Mutating a minibinder against an ABC transporter domain-containing protein

The target is an ABC transporter domain-containing protein from Lachnospiraceae.

Target sequence: MNINGPELGMIFQFAGSSFCPVRKIGTQLYEVVKAHKDISKEEFHSQVNELLDKLGFEDTVRILESYPNELSGGMQQRVGIVAAMLLNPKVLLADEPTSAMDVTIQKQAVEEMLKVRDVFGTSIILVTHNIGVVNAMADNLLVLRHGHIVEMGKTDDVINNPSEDYTKKLMEAVPRIKVSN

Starting binder sequence: PRSFEEILRELLEENRPEDPEETAEVIHEALVEFAREQRFDPDLQRALASEPVRRLFLEAEGSPIVLLAPDGRLAIAVYFDEDGAILAFSDRAR

A model of the two together, with the target as the first chain:
Amino acid sequence: MNINGPELGMIFQFAGSSFCPVRKIGTQLYEVVKAHKDISKEEFHSQVNELLDKLGFEDTVRILESYPNELSGGMQQRVGIVAAMLLNPKVLLADEPTSAMDVTIQKQAVEEMLKVRDVFGTSIILVTHNIGVVNAMADNLLVLRHGHIVEMGKTDDVINNPSEDYTKKLMEAVPRIKVSN
Amino acid sequence: PRSFEEILRELLEENRPEDPEETAEVIHEALVEFAREQRFDPDLQRALASEPVRRLFLEAEGSPIVLLAPDGRLAIAVYFDEDGAILAFSDRAR
Repeated sequence: MNINGPELGMIFQFAGSSFCPVRKIGTQLYEVVKAHKDISKEEFHSQVNELLDKLGFEDTVRILESYPNELSGGMQQRVGIVAAMLLNPKVLLADEPTSAMDVTIQKQAVEEMLKVRDVFGTSIILVTHNIGVVNAMADNLLVLRHGHIVEMGKTDDVINNPSEDYTKKLMEAVPRIKVSN
Repeated sequence: PRSFEEILRELLEENRPEDPEETAEVIHEALVEFAREQRFDPDLQRALASEPVRRLFLEAEGSPIVLLAPDGRLAIAVYFDEDGAILAFSDRAR
């Protein structure tokens, strides 16, 4: 059984240097797909353009003809998601970089992952630093301290009306939890 | 089948974790067991139990880990500080 087949896609770090800087984006993406299946350049371009369109990209020809450093950090991240989706994986594992990224770019990454889930039905395991976006999706919060559950309840209740002192202090230390996105 | 909270409570009692790494192992084990009992897609179950995902939990140290299932189940985020963690979850379809 092949564990590394197209059913499990992996995204590692998309802020910065995931792509080879001296090669066009489209060329690198074609090489990824060609390594896994017999596909012509014409067929590849049709498939990648459809994928880009479903994910809401504009100027797809320009993006594929660009070098990585000609794209913004946010666009490089979005293109990296396209790369991971080229083989239509059932599960996507994504690890977001922690350095040099601002919270706006982190939020965009989570929003793109939600779009991938909704449009393609893909399961996603994501490491992200923007917990505020995730809290907007979650119904419940559970707070642990030293291996014990100290508080649990509906997300809005725990965030806005915490009952335990530890929870109150934690909510003061992580203001992003209170910000709705 | 047991809820994620029920599984987590039981594993916390059994293992009594004392530091962030032990706590992360318990949370990861609870997640794997929850996905099995809820009969999640076999590919998702295998990915959750895999060594790369286990290492994410053990090496995250303050970085949230999120699971986003297609039907809205299992949106788990974990935030570690020095003393504990916050878990944000939904175990029902949207």

All structures and binding changes here are computed predictions, not measurements.

The first step makes the binder mutations R9->K, L48->N, L67->I and I86->T. R9 rests on target I149, L67 and, marginally, L48 on target I125, and I86 on target L170. Is this set expected to enhance or reduce affinity? It is expected to reduce it greatly. No reliable bound arrangement emerges, so contacts cannot explain the loss. The starting design remains the template, the best so far, on which each step builds.

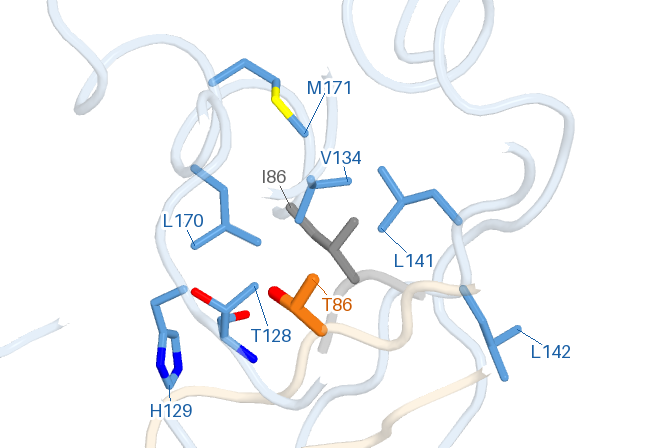
I86->T near target L141 and L170, with the old side chain gray, the new one orange and target residues blue. These views use one predicted model apiece and draw its polar contacts as dashes; the text counts only contacts that most of the models share.

Next come P52->R, Y79->F, I86->L and F89->W. P52, in helix 4, has no lasting contact. On the binder's strands, Y79 touches target I131 and V174, I86 target L170, and F89 target N140 and L142. Which is predicted to bind more tightly, variant or template? The variant, which becomes the template. R52 reaches target Q13 and L93, F79 lies against target L170, A173 and V174, and both L86 and W89 add target L141, with W89 also meeting target M152. Fuller hydrophobic packing probably helps, though no single mutation can take the credit.

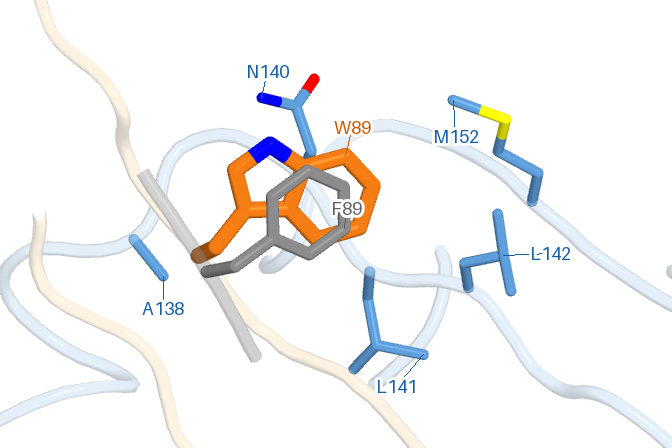
F89->W beside target N140, L141, L142 and M152.

In helix 3, D43->S replaces an aspartate that forms a salt bridge with target K90. Is the modelled effect enhancing, neutral or detrimental? Enhancing, and the mutation is kept. S43 touches target E7 and K90. Removing a negative charge near the acidic E7 may outweigh losing the bridge.

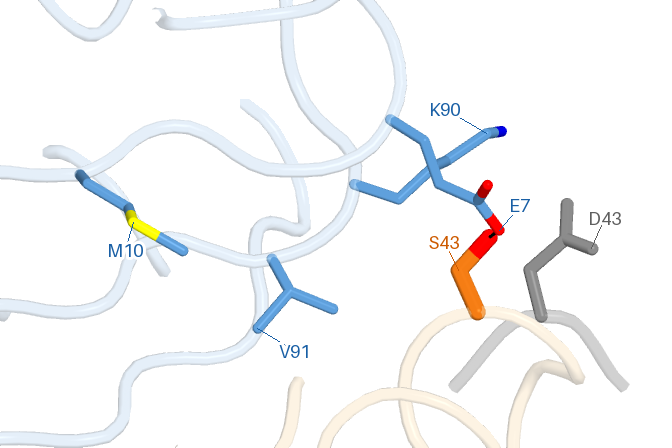
D43->S beside target E7 and K90.

Now take L12->F, R52->G, L86->I and W89->F. L12 touches target L144 and I149, R52 target L93, and L86 and W89 share target L141, among other contacts. How does predicted binding change? It erodes badly. F12 touches target G147 instead, G52 has no steady partner, and I86 and F89 both lose target L141. This largely undoes the second step, suggesting that its packing matters.

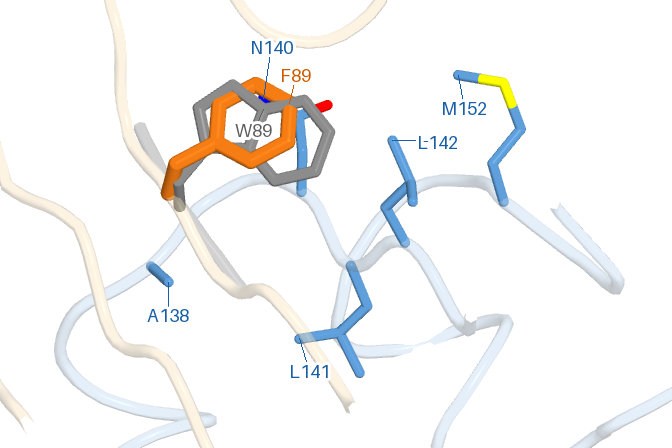
W89->F beside target N140, L141 and L142.

L67->M and L68->H alter strand 1, where L67 only grazes the target and L68 nestles against target L114 and I124. Where should this variant rank in predicted binding? Far below the template. M67 touches target I125, while H68 keeps its backbone hydrogen bond but turns to target R117 and M137. Losing leucine's nonpolar fit is a plausible cause.

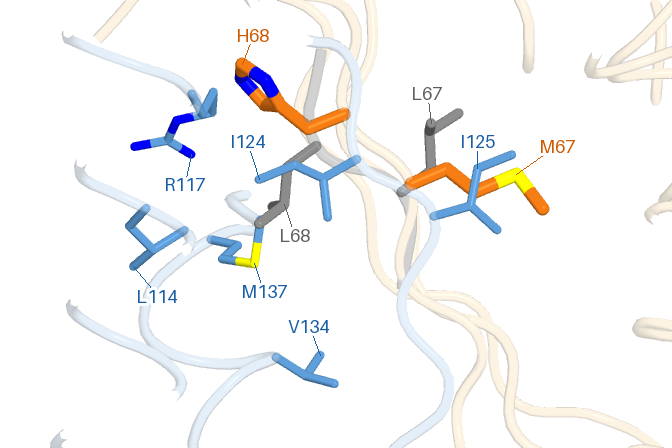
L68->H and L67->M near target L114, R117, I124 and I125.

L44->Y and L56->Y enlarge two helical leucines, the first against target V91 and S123, the second against target L93 and V127. What is the likely effect? A large predicted loss in binding. Both tyrosines keep those partners and add hydrogen bonds, Y44 to target S123 and Y56 to the backbone of target A94. These contacts do not explain the loss, though the rings may crowd the interface.

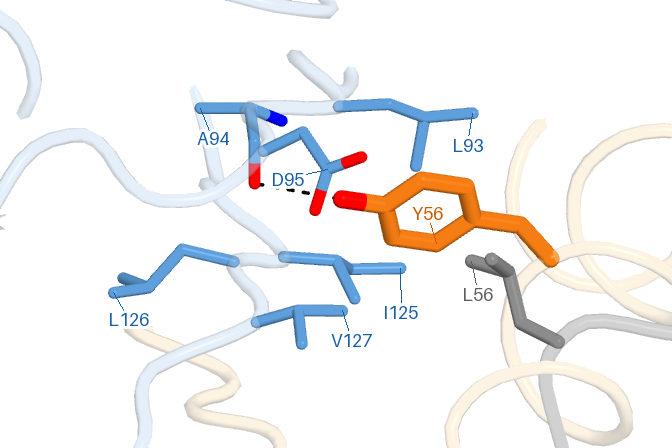
L56->Y beside target L93, A94, I125 and V127.

Consider E5->M, L68->N, A85->K and L87->Y. E5 touches target M152 and L68 target L114 and I124, while A85 and L87, in strand 3, pair their backbones with target L144 and L142. Is affinity expected to rise or fall? It is expected to fall steeply. M5 adds target L142, but N68 leaves target L114, both strand 3 pairings vanish and the binder shifts. Disrupted strand pairing probably contributes.

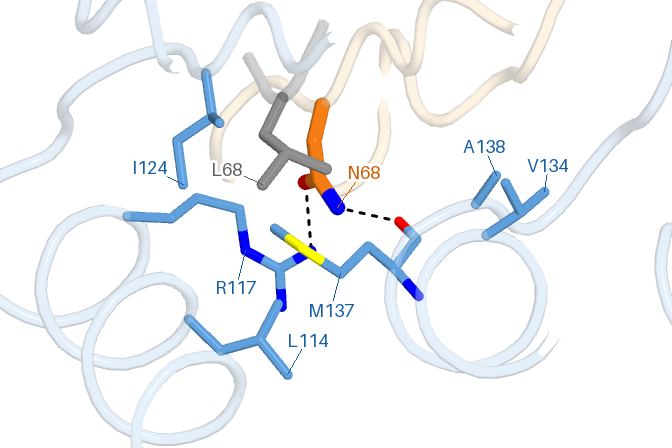
L68->N beside target L114, R117, I124 and M137.

S43->A changes the serine against target E7 and K90, and L58->E changes a helix 4 residue with no regular target partner. Which binds more tightly in the model, variant or template? The variant, so both mutations carry forward. A43 keeps the same neighbors and E58 still has none, leaving no obvious local explanation. Elsewhere, binder V66 gains target L126 and binder L86 gains target M171.

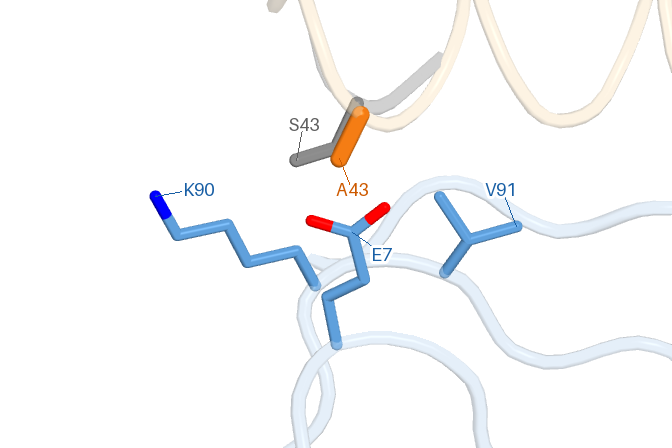
S43->A beside target E7, K90 and V91.

In strand 2, D81->L replaces a residue that hydrogen-bonds to target Y166 and touches target L170. Would you class the predicted effect as enhancing, neutral or detrimental? Detrimental. L81 retains only the L170 contact, presumably because a leucine side chain cannot accept a hydrogen bond.

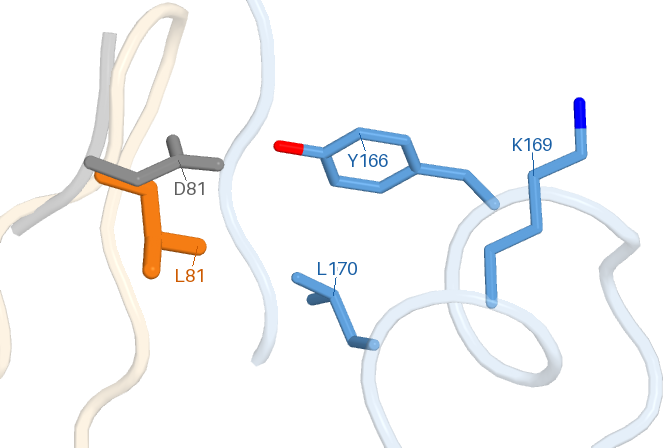
D81->L beside target Y166, K169 and L170.

Another step combines I27->R, L48->Y, D81->G and L87->K. I27 and L87 touch target L144, L48 brushes target I125, and D81 bonds to target Y166. Briefly, what happens to computed binding? It stays about as it is, and the template is unchanged. The binder shifts and R27 and K87 disengage, but G81 bonds to target Y166 through its backbone and Y48 settles on target V91, S123 and I125. Gains may offset losses.

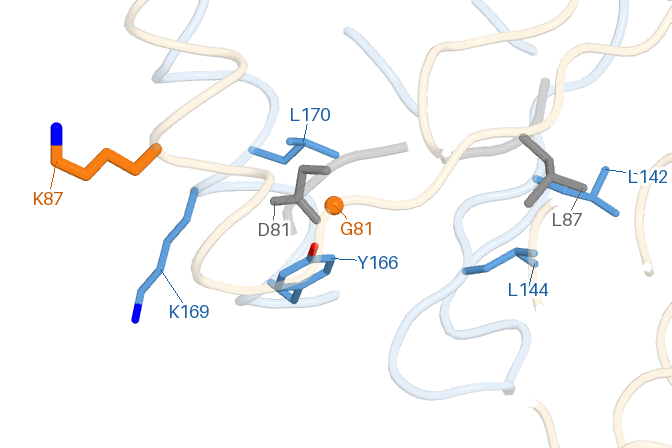
D81->G and L87->K near target L142, L144 and Y166.

D83->S changes a loop residue that forms salt bridges with target R145 and K169 and pairs backbones with target H146. How should the variant rank against the template? Far below it in predicted binding. S83 keeps the backbone bond but loses both bridges, and binder E82 loses its own to target K169. This basic patch appears to favor a negative charge.

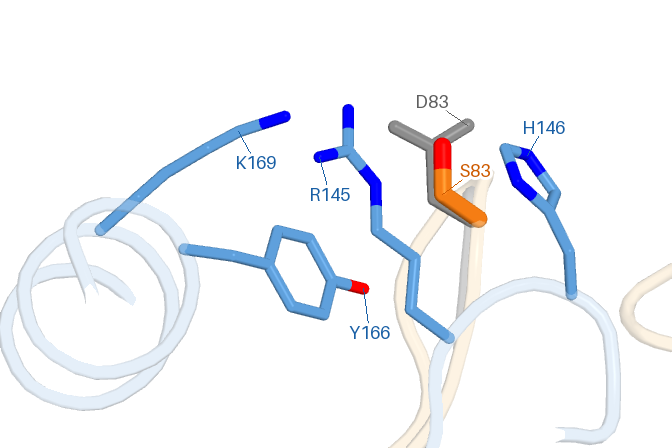
D83->S beside target R145, H146, Y166 and K169.

Now try P64->L, A69->E, G84->M and W89->Q. All four original residues make backbone hydrogen bonds: P64 to target T128, A69 to target R117, G84 to target Y166, and W89 to target D139 and N140. What is the likely result? A heavy loss in modelled binding. The binder moves, Q89 loses steady contact and the other three only skim the target. Replacing proline and glycine may distort the backbone, while glutamine lacks tryptophan's broad packing surface.

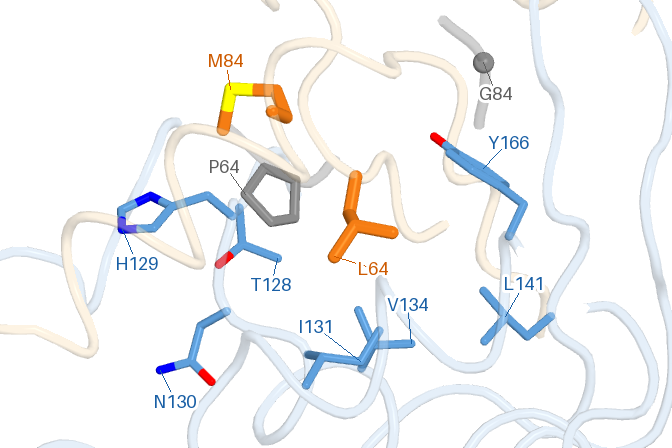
P64->L and G84->M near target T128, H129, I131 and Y166.

In helix 1, L8->M replaces a leucine lying on target L142. Is it expected to be affinity-enhancing or affinity-reducing? It is expected to be reducing. M8 adds target L144, but binder L12 loses that contact, so the longer, more flexible side chain may merely displace a neighbor.

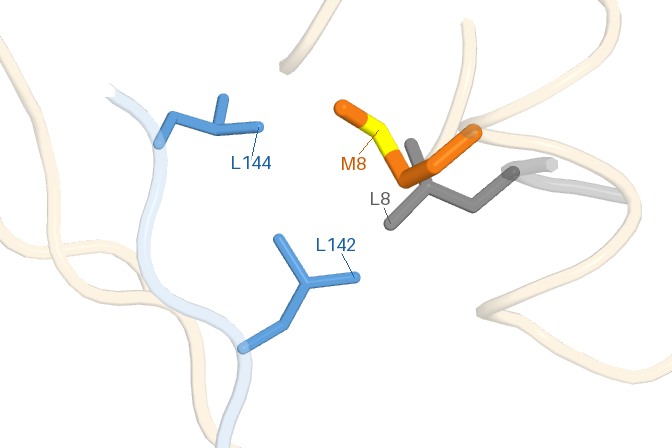
L8->M beside target L142 and L144.

L56->E and I76->E replace a leucine on target V127 and an isoleucine just within reach of target V134. Which is predicted to hold the target more tightly, variant or template? The template, by a wide margin. E76 gains a hydrogen bond to the backbone of target N135, but E56 sits near target D95. Charge repulsion and the cost of placing carboxylates against valines are likely reasons.

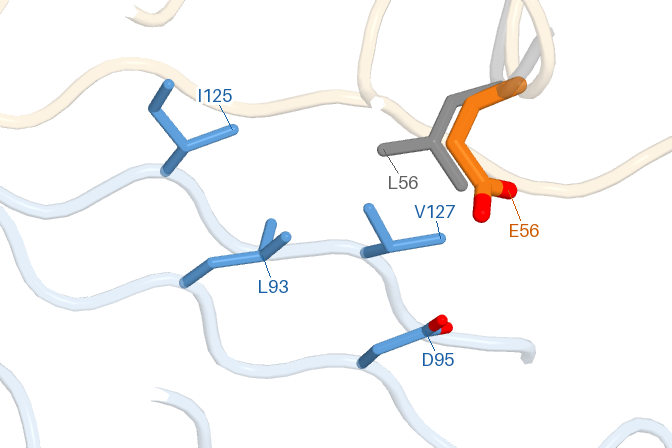
L56->E beside target L93, D95 and V127.

A43->L and V66->W add bulk where A43 touches target E7 and K90, and V66, in strand 1, touches target L126 and V134. Is the computed effect enhancing, neutral or detrimental? Strongly detrimental. L43 keeps its neighbors, but binder R46 loses its salt bridge with target E7. W66 trades target V134 for I131, V133 and M137. Either side chain may be too large for its site.

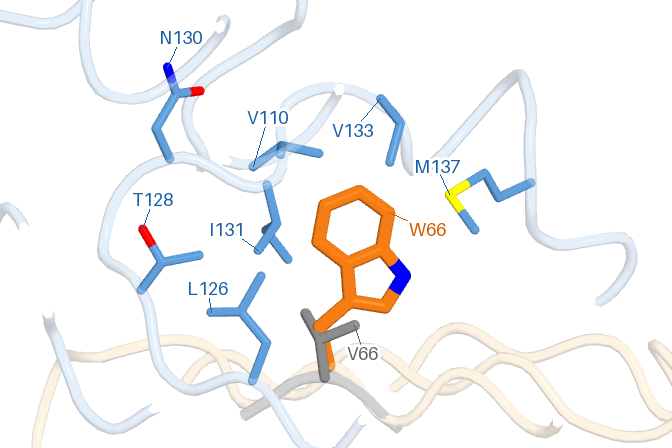
V66->W beside target L126, I131, V133 and M137.

The best design overall comes from the eighth step and is predicted to bind far better than the start. It carries D43->A, P52->R, L58->E, Y79->F, I86->L and F89->W.

Final binder sequence: PRSFEEILRELLEENRPEDPEETAEVIHEALVEFAREQRFDPALQRALASERVRRLFEEAEGSPIVLLAPDGRLAIAVFFDEDGALLAWSDRAR

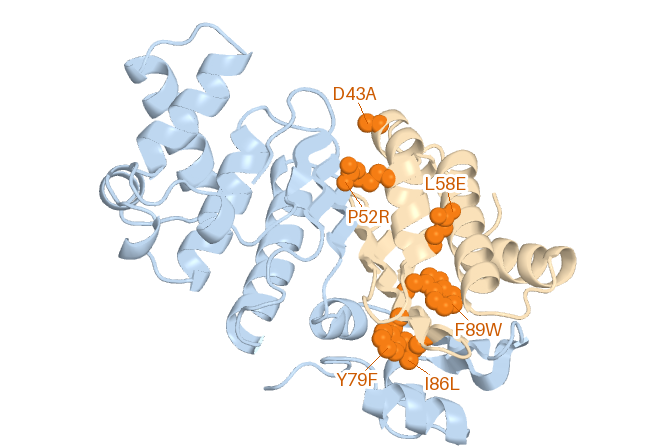
The final complex, with the target pale blue, the binder pale orange and side chains that differ from the start as orange spheres.

The predictions favor a binder that pairs backbones with two stretches of the target: binder positions 64 to 68 with target I124 to T128, and binder positions 83 to 89 with target D139 to H146. Around these pairings they favor nonpolar side chains, with binder V66 and L68 on the first, and F79, L86 and W89 covering the target surface around L141 and L170. The latter three arrive together with R52, so their individual worth is uncertain.

Single mutations give the clearest lessons, supporting an acidic binder residue 83 facing target R145 and K169, a hydrogen-bond partner for target Y166 at binder position 81, a small uncharged residue at 43, and leucine over methionine at 8. With less certainty, because the mutations come in groups, the predictions disfavor polar residues at binder position 68, tyrosine or glutamate at 56, a bulky ring at 66, and most changes that break the backbone pairing.